Flavodoxin (Rhodobacterales) minibinder: variant notes

The target is a flavodoxin from Rhodobacterales; the sequence used may be one domain of it.

Target sequence: MTCRILLDGSAGETLTVAEELAWQLGAQLHEIEAPDPETGVRAALRRKISALRPKQPGILVPDQPWHRSDLMILGTPACQSHIAPALRQWLEMRPALPDRIAFLCTSHDDDSADGVFAELESLTGRDPVAQLHLTSPEIARENWGSKIEHFLERCVIRYRHSA

Starting binder sequence: MLRILTATDEAFLDKVGRKHGARLRNRLERWFHGADPNEPLYQMHKRDAVVAGQYFGQAAFDRAAAIVKSNPPAEVDAKIIALVRSL

Modelled complex:
């Protein structure tokens, strides 16, 4: 089974969960890279030069055969009940996607992730095989075991039936 | 806490930067600096295996995961670094 995870959210809690999923599935983890300031003296100089000669912002999505994946997982933090901007920008370009997609959402509080998942369904045109929502307290305490286990079971069961 | 990069480490990271680009080089450099003292060793080692797979491919993940599963935690860091250097 070839599983690929595409994550929007270059750091933080979404990455932490995605690393656990990749460990459990043996999945290839990939991140959307957006223009972020680098740290240190070199980054400070680059920001000063960019202010003098502005460049158009863009996103970098790894060039992977996403449509050939047996399972793709799309991960995003909740941004005021929406997906992260770089992931939205990529999906609006209508990339070729596999049939089997699952969704990961992380959030700061116990608010529903239904808006995020609805947006992902709309942008991908897919009914997800599984959805996983984890909050900051659940992630910080690693109190995620039953939710991750259920999510993974749905991913594996549907894959086995379709093979 | 932080691992001091050796001249050999710097040469390897420069080689990665020339072959695969600066973004990969910089992510590996952060990893080579070593463990966050506030992170449990097992979680750190799982991340190391996932990162090996992310940048060096599925075979690298499989080998790193085997190292994590089959060795005492005190030996895992050195063995994963040796594996990544051999790729």
């Amino acid at each position: 089974m070839t599983c690929r995870i595409l994550l929007d959210g270059s750091a933080g809690e979404t990455l932490t969960v995605a690393e656990e999923l990749a460990w459990q599935l043996g999945a290839q983890l990939h991140e959307i890279e957006a223009p972020d300031p680098e740290t240190g003296v070199r980054a400070a100089l680059r920001r000063k030069i960019s202010a003098l000669r502005p460049k158009q912002p863009g996103i970098l999505v790894p060039d992977q055969p996403w449509h050939r994946s047996d399972l793709m997982i799309l991960g995003t933090p909740a941004c005021q009940s929406h997906i992260a901007p770089a992931l939205r920008q990529w999906l609006e370009m209508r990339p070729a996607l596999p049939d089997r997609i699952a969704f990961l959402c992380t959030s700061h509080d116990d608010d529903s992730a239904d808006g995020v998942f609805a947006e992902l369904e709309s942008l991908t045109g897919r009914d997800p095989v599984a959805q996983l929502h984890l909050t900051s307290p659940e992630i910080a305490r690693e109190n995620w075991g039953s939710k991750i286990e259920h999510f993974l079971e749905r991913c594996v069961i549907r894959y086995r039936h379709s093979a | 806490m932080l691992r001091i990069l050796t001249a050999t480490d710097e040469a390897f990271l420069d080689k990665v930067g020339r072959k695969h680009g600066a973004r990969l080089r910089n992510r590996l450099e952060r990893w080579f600096h070593g463990a966050d003292p506030n992170e449990p060793l097992y979680q750190m080692h799982k991340r190391d295996a996932v990162v090996a797979g992310q940048y060096f491919g599925q075979a690298a993940f499989d080998r790193a995961a085997a190292i994590v599963k089959s060795n005492p935690p005190a030996e895992v860091d050195a063995k994963i670094i040796a594996l990544v250097r051999s790729l």

All structures and binding outcomes below were computed, not measured, so experiments could show something different.

The first variant carried one mutation, R23→Y, in the binder's helix 2. The current lead, still the starting design, had no dependable modelled placement on the target, so what R23 touched could not be said. Predicted binding was reduced, and the lead stayed as it was. Y23 had no readable contacts either. Tyrosine gives up arginine's positive charge, which may have mattered, but no contact confirmed it.

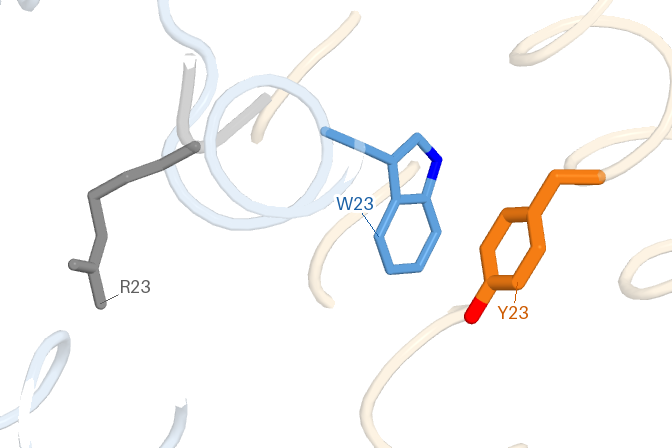
Close-up of R23→Y with the target's W23; the old side chain is gray, the new one orange and the target's residue blue. In every panel, a dashed line is a polar contact in that particular model; the text counts only contacts that most of the models share.

The next variant combined R23→D in helix 2, R47→H in helix 3 and Q58→L in helix 4. None of the three original residues had a contact that could be read from the lead. Predicted binding was again reduced, and the mutations were dropped. The new side chains had no reliable contacts. R23→D swapped a positive charge for a negative one, a possible handicap, but the three changes could not be separated.

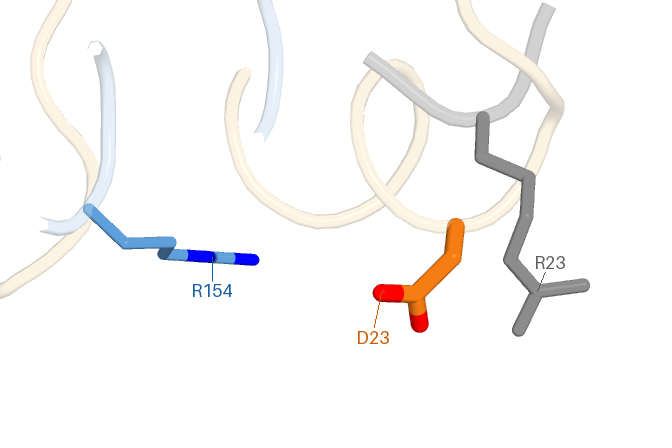
Close-up of R23→D with the target's R154, the old binder laid onto the new pose.

Q54→M in helix 3 and F61→Y in helix 4 were then tried together. The lead's uncertain placement left the roles of Q54 and F61 open. The pair had reduced predicted binding and was not kept. Neither M54 nor Y61 gained a contact that could be trusted. Methionine lacks glutamine's polar group, while tyrosine adds a hydroxyl to phenylalanine's ring; which change did the harm was unclear.

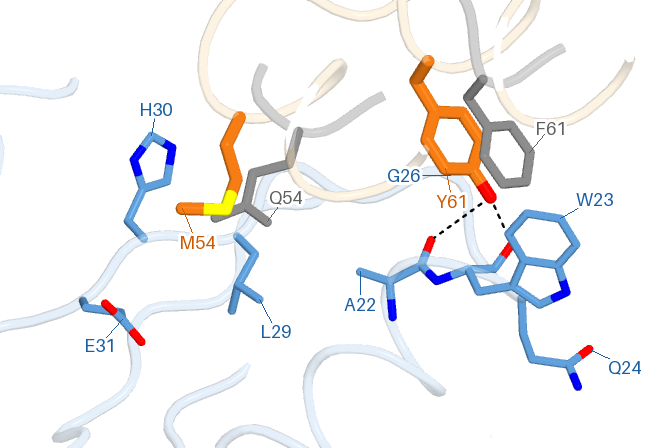
Close-up of F61→Y and Q54→M with the target's A22, W23, Q24, G26, L29, H30 and E31.

Another pair followed: Q43→Y in helix 3 and V68→I in helix 4. Neither starting residue had a known partner on the target. Predicted binding was reduced, so Q43 and V68 remained in the lead. No firm contact appeared at Y43 or I68. Both new side chains are bulkier than the old ones, which may have been unhelpful, though the model did not show where.

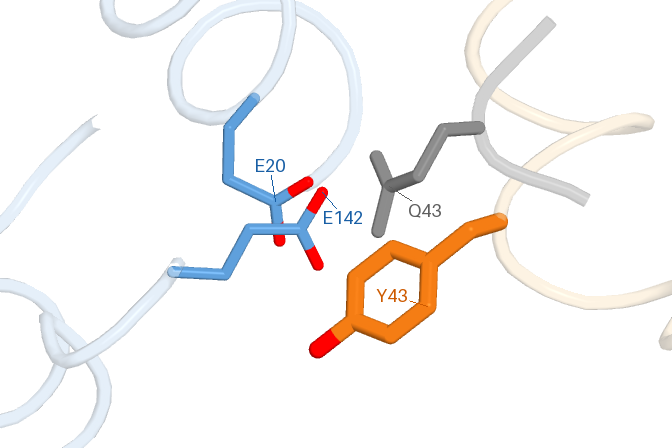
Close-up of Q43→Y with the target's E20 and E142.

Three mutations came together in the next variant: R23→K in helix 2, with K46→Y and V50→W in helix 3. The contacts of R23, K46 and V50 were still unresolved in the lead. Predicted binding was reduced and the lead did not change. The replacements had no dependable contacts. R23→K kept the positive charge, so charge loss at position 23 could not be the explanation here; the other two mutations brought in large aromatic rings.

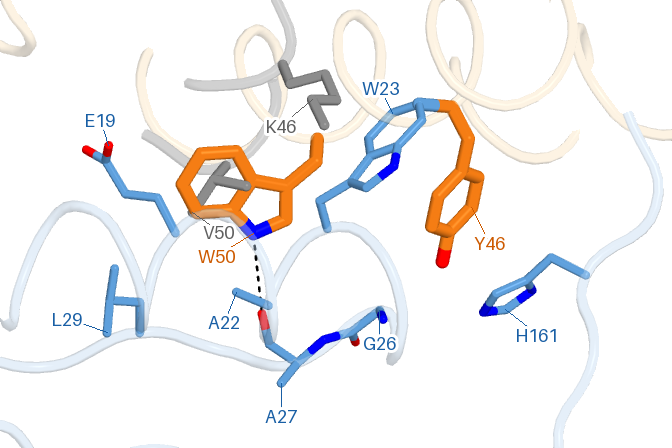
Close-up of V50→W and K46→Y with the target's E19, A22, W23, G26, A27, L29 and H161.

F61→Q, in helix 4, was tested alone. The lead gave no reliable view of what F61 touched. Predicted binding was essentially unchanged, and the mutation was not carried forward. Q61 did show a hydrogen bond to the backbone of the target's A27. That polar contact may have made up for the lost aromatic ring, without adding anything beyond it.

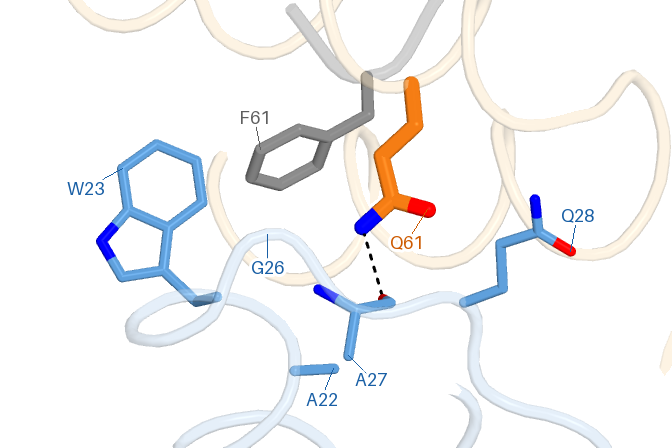
Close-up of F61→Q with the target's A22, W23, G26, A27 and Q28.

Q54→L, also alone, returned to helix 3. Q54's partner remained unknown in the lead. Predicted binding was reduced, and Q54 was retained. L54 had no trustworthy contact. Since this was the only change, the loss belonged to this position: leucine is close to glutamine in size but cannot hydrogen-bond through its side chain, so polarity was the likelier issue.

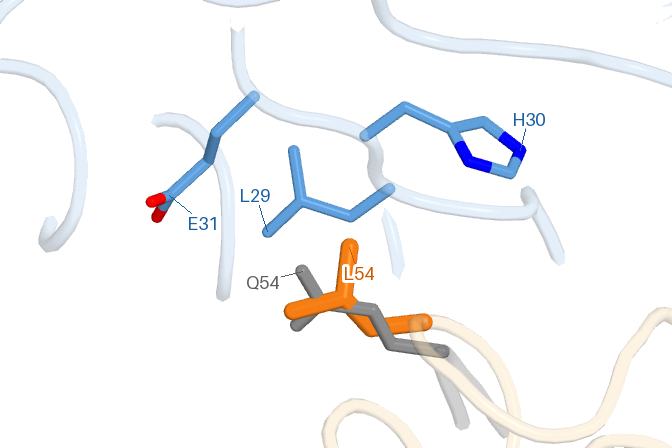
Close-up of Q54→L with the target's L29, H30 and E31.

The same Q54→L then appeared with K46→L and A49→S, all in helix 3. As before, the lead did not reveal what these residues touched. Predicted binding was reduced and nothing was carried forward. No contact of the new residues could be relied on. The result agreed with the single Q54→L variant, but it left open whether K46→L, which removes a positive charge, or A49→S added to the loss.

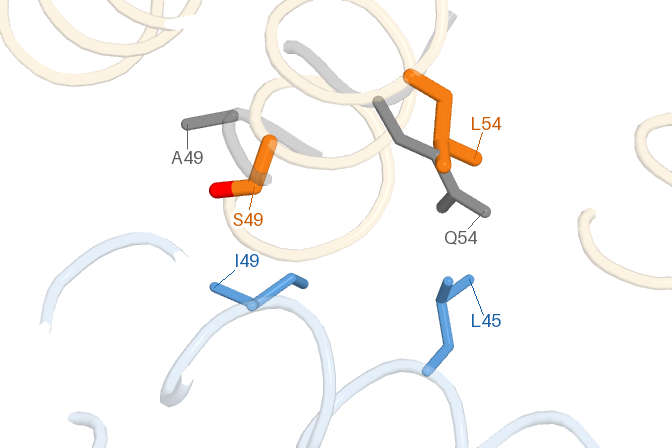
Close-up of Q54→L and A49→S with the target's L45 and I49, the old binder laid onto the new pose.

R23→H in helix 2, K46→R in helix 3 and A65→R in helix 4 made up the next variant. The original residues had no resolved contacts. Predicted binding was reduced, and all three mutations were discarded. Their replacements were equally hard to place. K46→R preserved the charge, whereas A65→R put a long, charged side chain where a very small one had been, a plausible but unproven source of trouble.

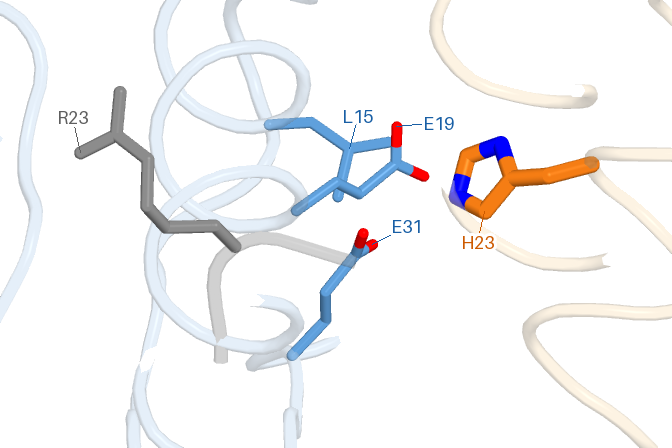
Close-up of R23→H with the target's L15, E19 and E31, the old binder laid onto the new pose.

The following variant joined R23→E and R27→P in helix 2 with F61→H in helix 4. What the two arginines and the phenylalanine did at the interface was still unknown. Predicted binding was reduced and the lead stood. None of the new residues had a clear contact. Proline generally disrupts helices, so R27→P may have disturbed helix 2 itself, but the other two changes could also have contributed.

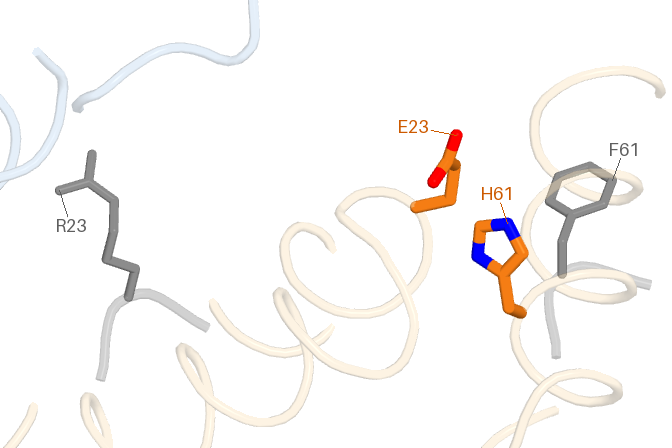
Close-up of F61→H and R23→E, the old binder laid onto the new pose, with no target residue close enough to be drawn.

T8→V in helix 1 and G34→R in helix 2 were tried next, with no known contacts for T8 or G34. Predicted binding was improved, and both mutations were carried into the new current lead. The binder's placement could now be read, yet neither V8 nor R34 held a steady contact with the target. The contacts therefore did not explain the gain, nor show which mutation produced it.

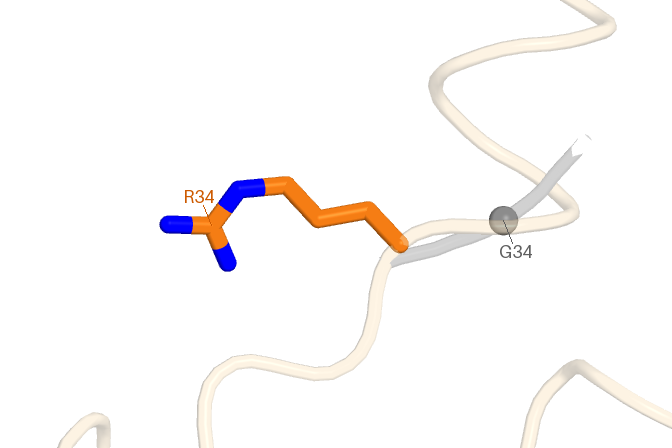
Close-up of G34→R, with no target residue close enough to be drawn.

On this lead, R23→Q in helix 2 was combined with Y42→F in helix 3. R23 lay against the target's E33, and Y42 made only slight contact with the target's W23. Predicted binding was greatly reduced, and the lead was kept. The variant lost its dependable placement, so Q23 and F42 had no readable contacts. Glutamine lacks arginine's charge and phenylalanine lacks tyrosine's hydroxyl; either loss, or both, may have counted.

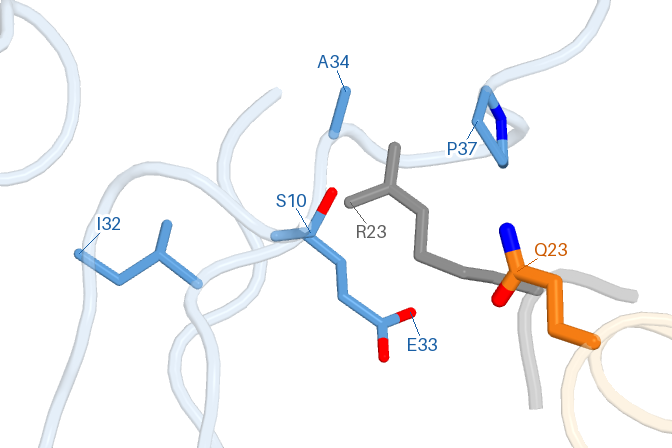
Close-up of R23→Q with the target's S10, I32, E33, A34 and P37, the variant laid onto the earlier design's pose.

K46→Q in helix 3 and F61→L in helix 4 formed the next pair. In the lead, K46 made a salt bridge with the target's E20 and lay against its W23, while F61 rested on W23 and G26. Predicted binding was greatly reduced, and neither mutation was kept. No reliable contacts remained at Q46 or L61. Neutral glutamine could not replace the salt bridge, and leucine had no aromatic ring to offer W23, but the pair did not reveal which loss weighed more.

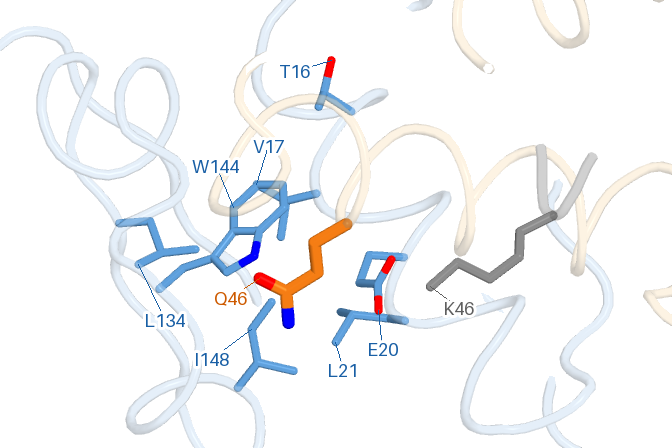
Close-up of K46→Q with the target's T16, V17, E20, L21, L134, W144 and I148, the variant laid onto the earlier design's pose.

Q43→R, in helix 3, was a single mutation. Q43 had only a faint contact with the target's E20. Predicted binding was improved, and R43 became part of the new lead. It sat against the target's E142 and formed a salt bridge with it. The likely reason was simple charge pairing: arginine is positive and glutamate negative, whereas glutamine is neutral.

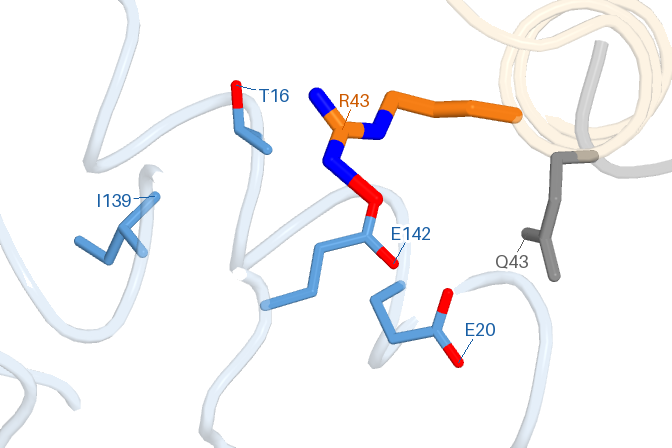
Close-up of Q43→R with the target's T16, E20, I139 and E142.

R27→L and R30→A both fell in helix 2. In the lead, R27 made salt bridges with the target's E31 and E33, and R30 made one with E33. Predicted binding was greatly reduced, and both arginines stayed. L27 and A30 had no dependable contacts. Two positive charges facing acidic residues had been removed at once, which probably explained much of the loss, though not how it divided between them.

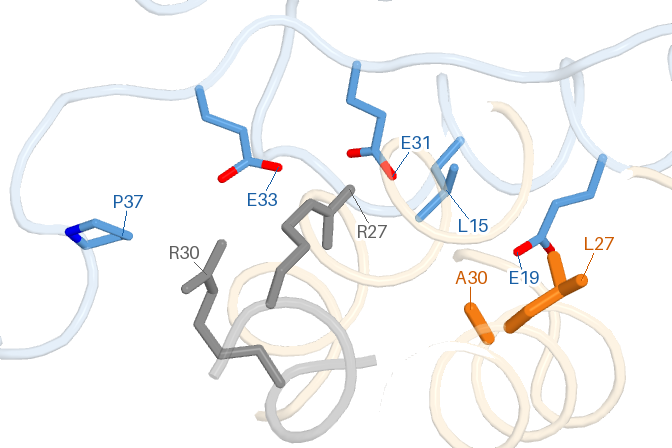
Close-up of R27→L and R30→A with the target's L15, E19, E31, E33 and P37, the variant laid onto the earlier design's pose.

A35→S in a loop, K69→R in helix 4 and I81→A in helix 5 were then combined. A35 and I81 had no steady contact with the target, while K69 lay against its W23. Predicted binding was greatly improved, and all three mutations were carried forward. S35 and A81 still made no steady contact, and R69 stayed on W23. The new contacts came from unmutated residues: W31 hydrogen-bonded to the target's E19 and rested on its L29, and R34 hydrogen-bonded to the backbone of G9. How the mutations brought this about was not clear, and none could be credited alone.

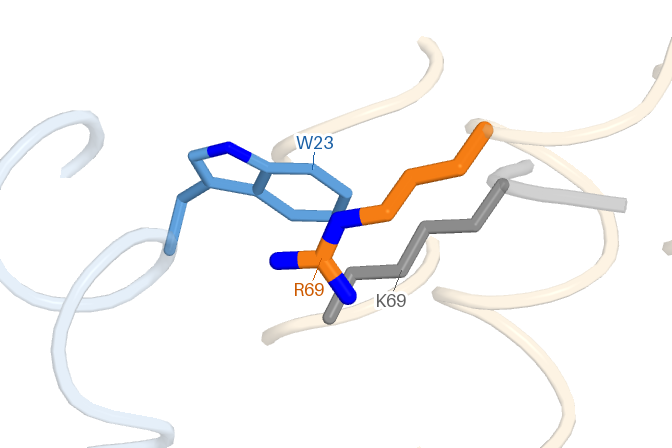
Close-up of K69→R with the target's W23.

This variant was the best overall, with predicted binding far better than the starting design's. It carried T8→V, G34→R, A35→S, Q43→R, K69→R and I81→A.

Final binder sequence: MLRILTAVDEAFLDKVGRKHGARLRNRLERWFHRSDPNEPLYRMHKRDAVVAGQYFGQAAFDRAAAIVRSNPPAEVDAKIAALVRSL

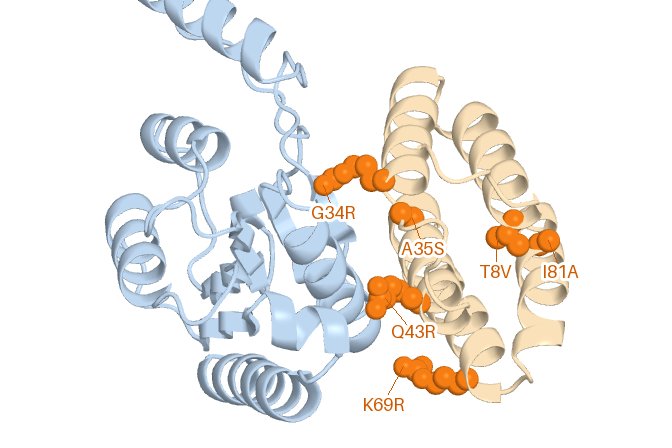
The whole final complex, with the target pale blue, the binder pale orange and the side chains that differ from the start shown as orange spheres.

Overall, the predictions favored a binder whose positive side chains met the target's acidic ones. In the final model, R27 and R30 paired with E33, R34 with E31, R43 with E142, K46 with E20 and R47 with E19. The clearest support was at position 43, where arginine helped on its own; removing R27 and R30 together was very costly. K46 was only ever changed alongside other residues, so keeping it was sensible rather than proven. R23 was also best left alone: tyrosine there did harm by itself, although R23 had no listed contact in the final model.

The second feature was the target's W23, covered by A49, V50, F61, A65, V68 and R69, together with K46. This surface appeared to suit a mix of small, nonpolar and aromatic side chains, plus the long chains of lysine and arginine. F61 deserved some doubt, since glutamine alone there changed nothing in an early lead. Position 54 called for a polar side chain: Q54 hydrogen-bonded to the backbone of L29, and leucine alone was worse. W31 added contacts with L15, L29 and E19, and Y42 hydrogen-bonded to E142, so both seemed worth keeping. The predictions advised against stripping positive charge from helix 2, making position 54 greasy, or assuming that a mutation far from the interface has no effect.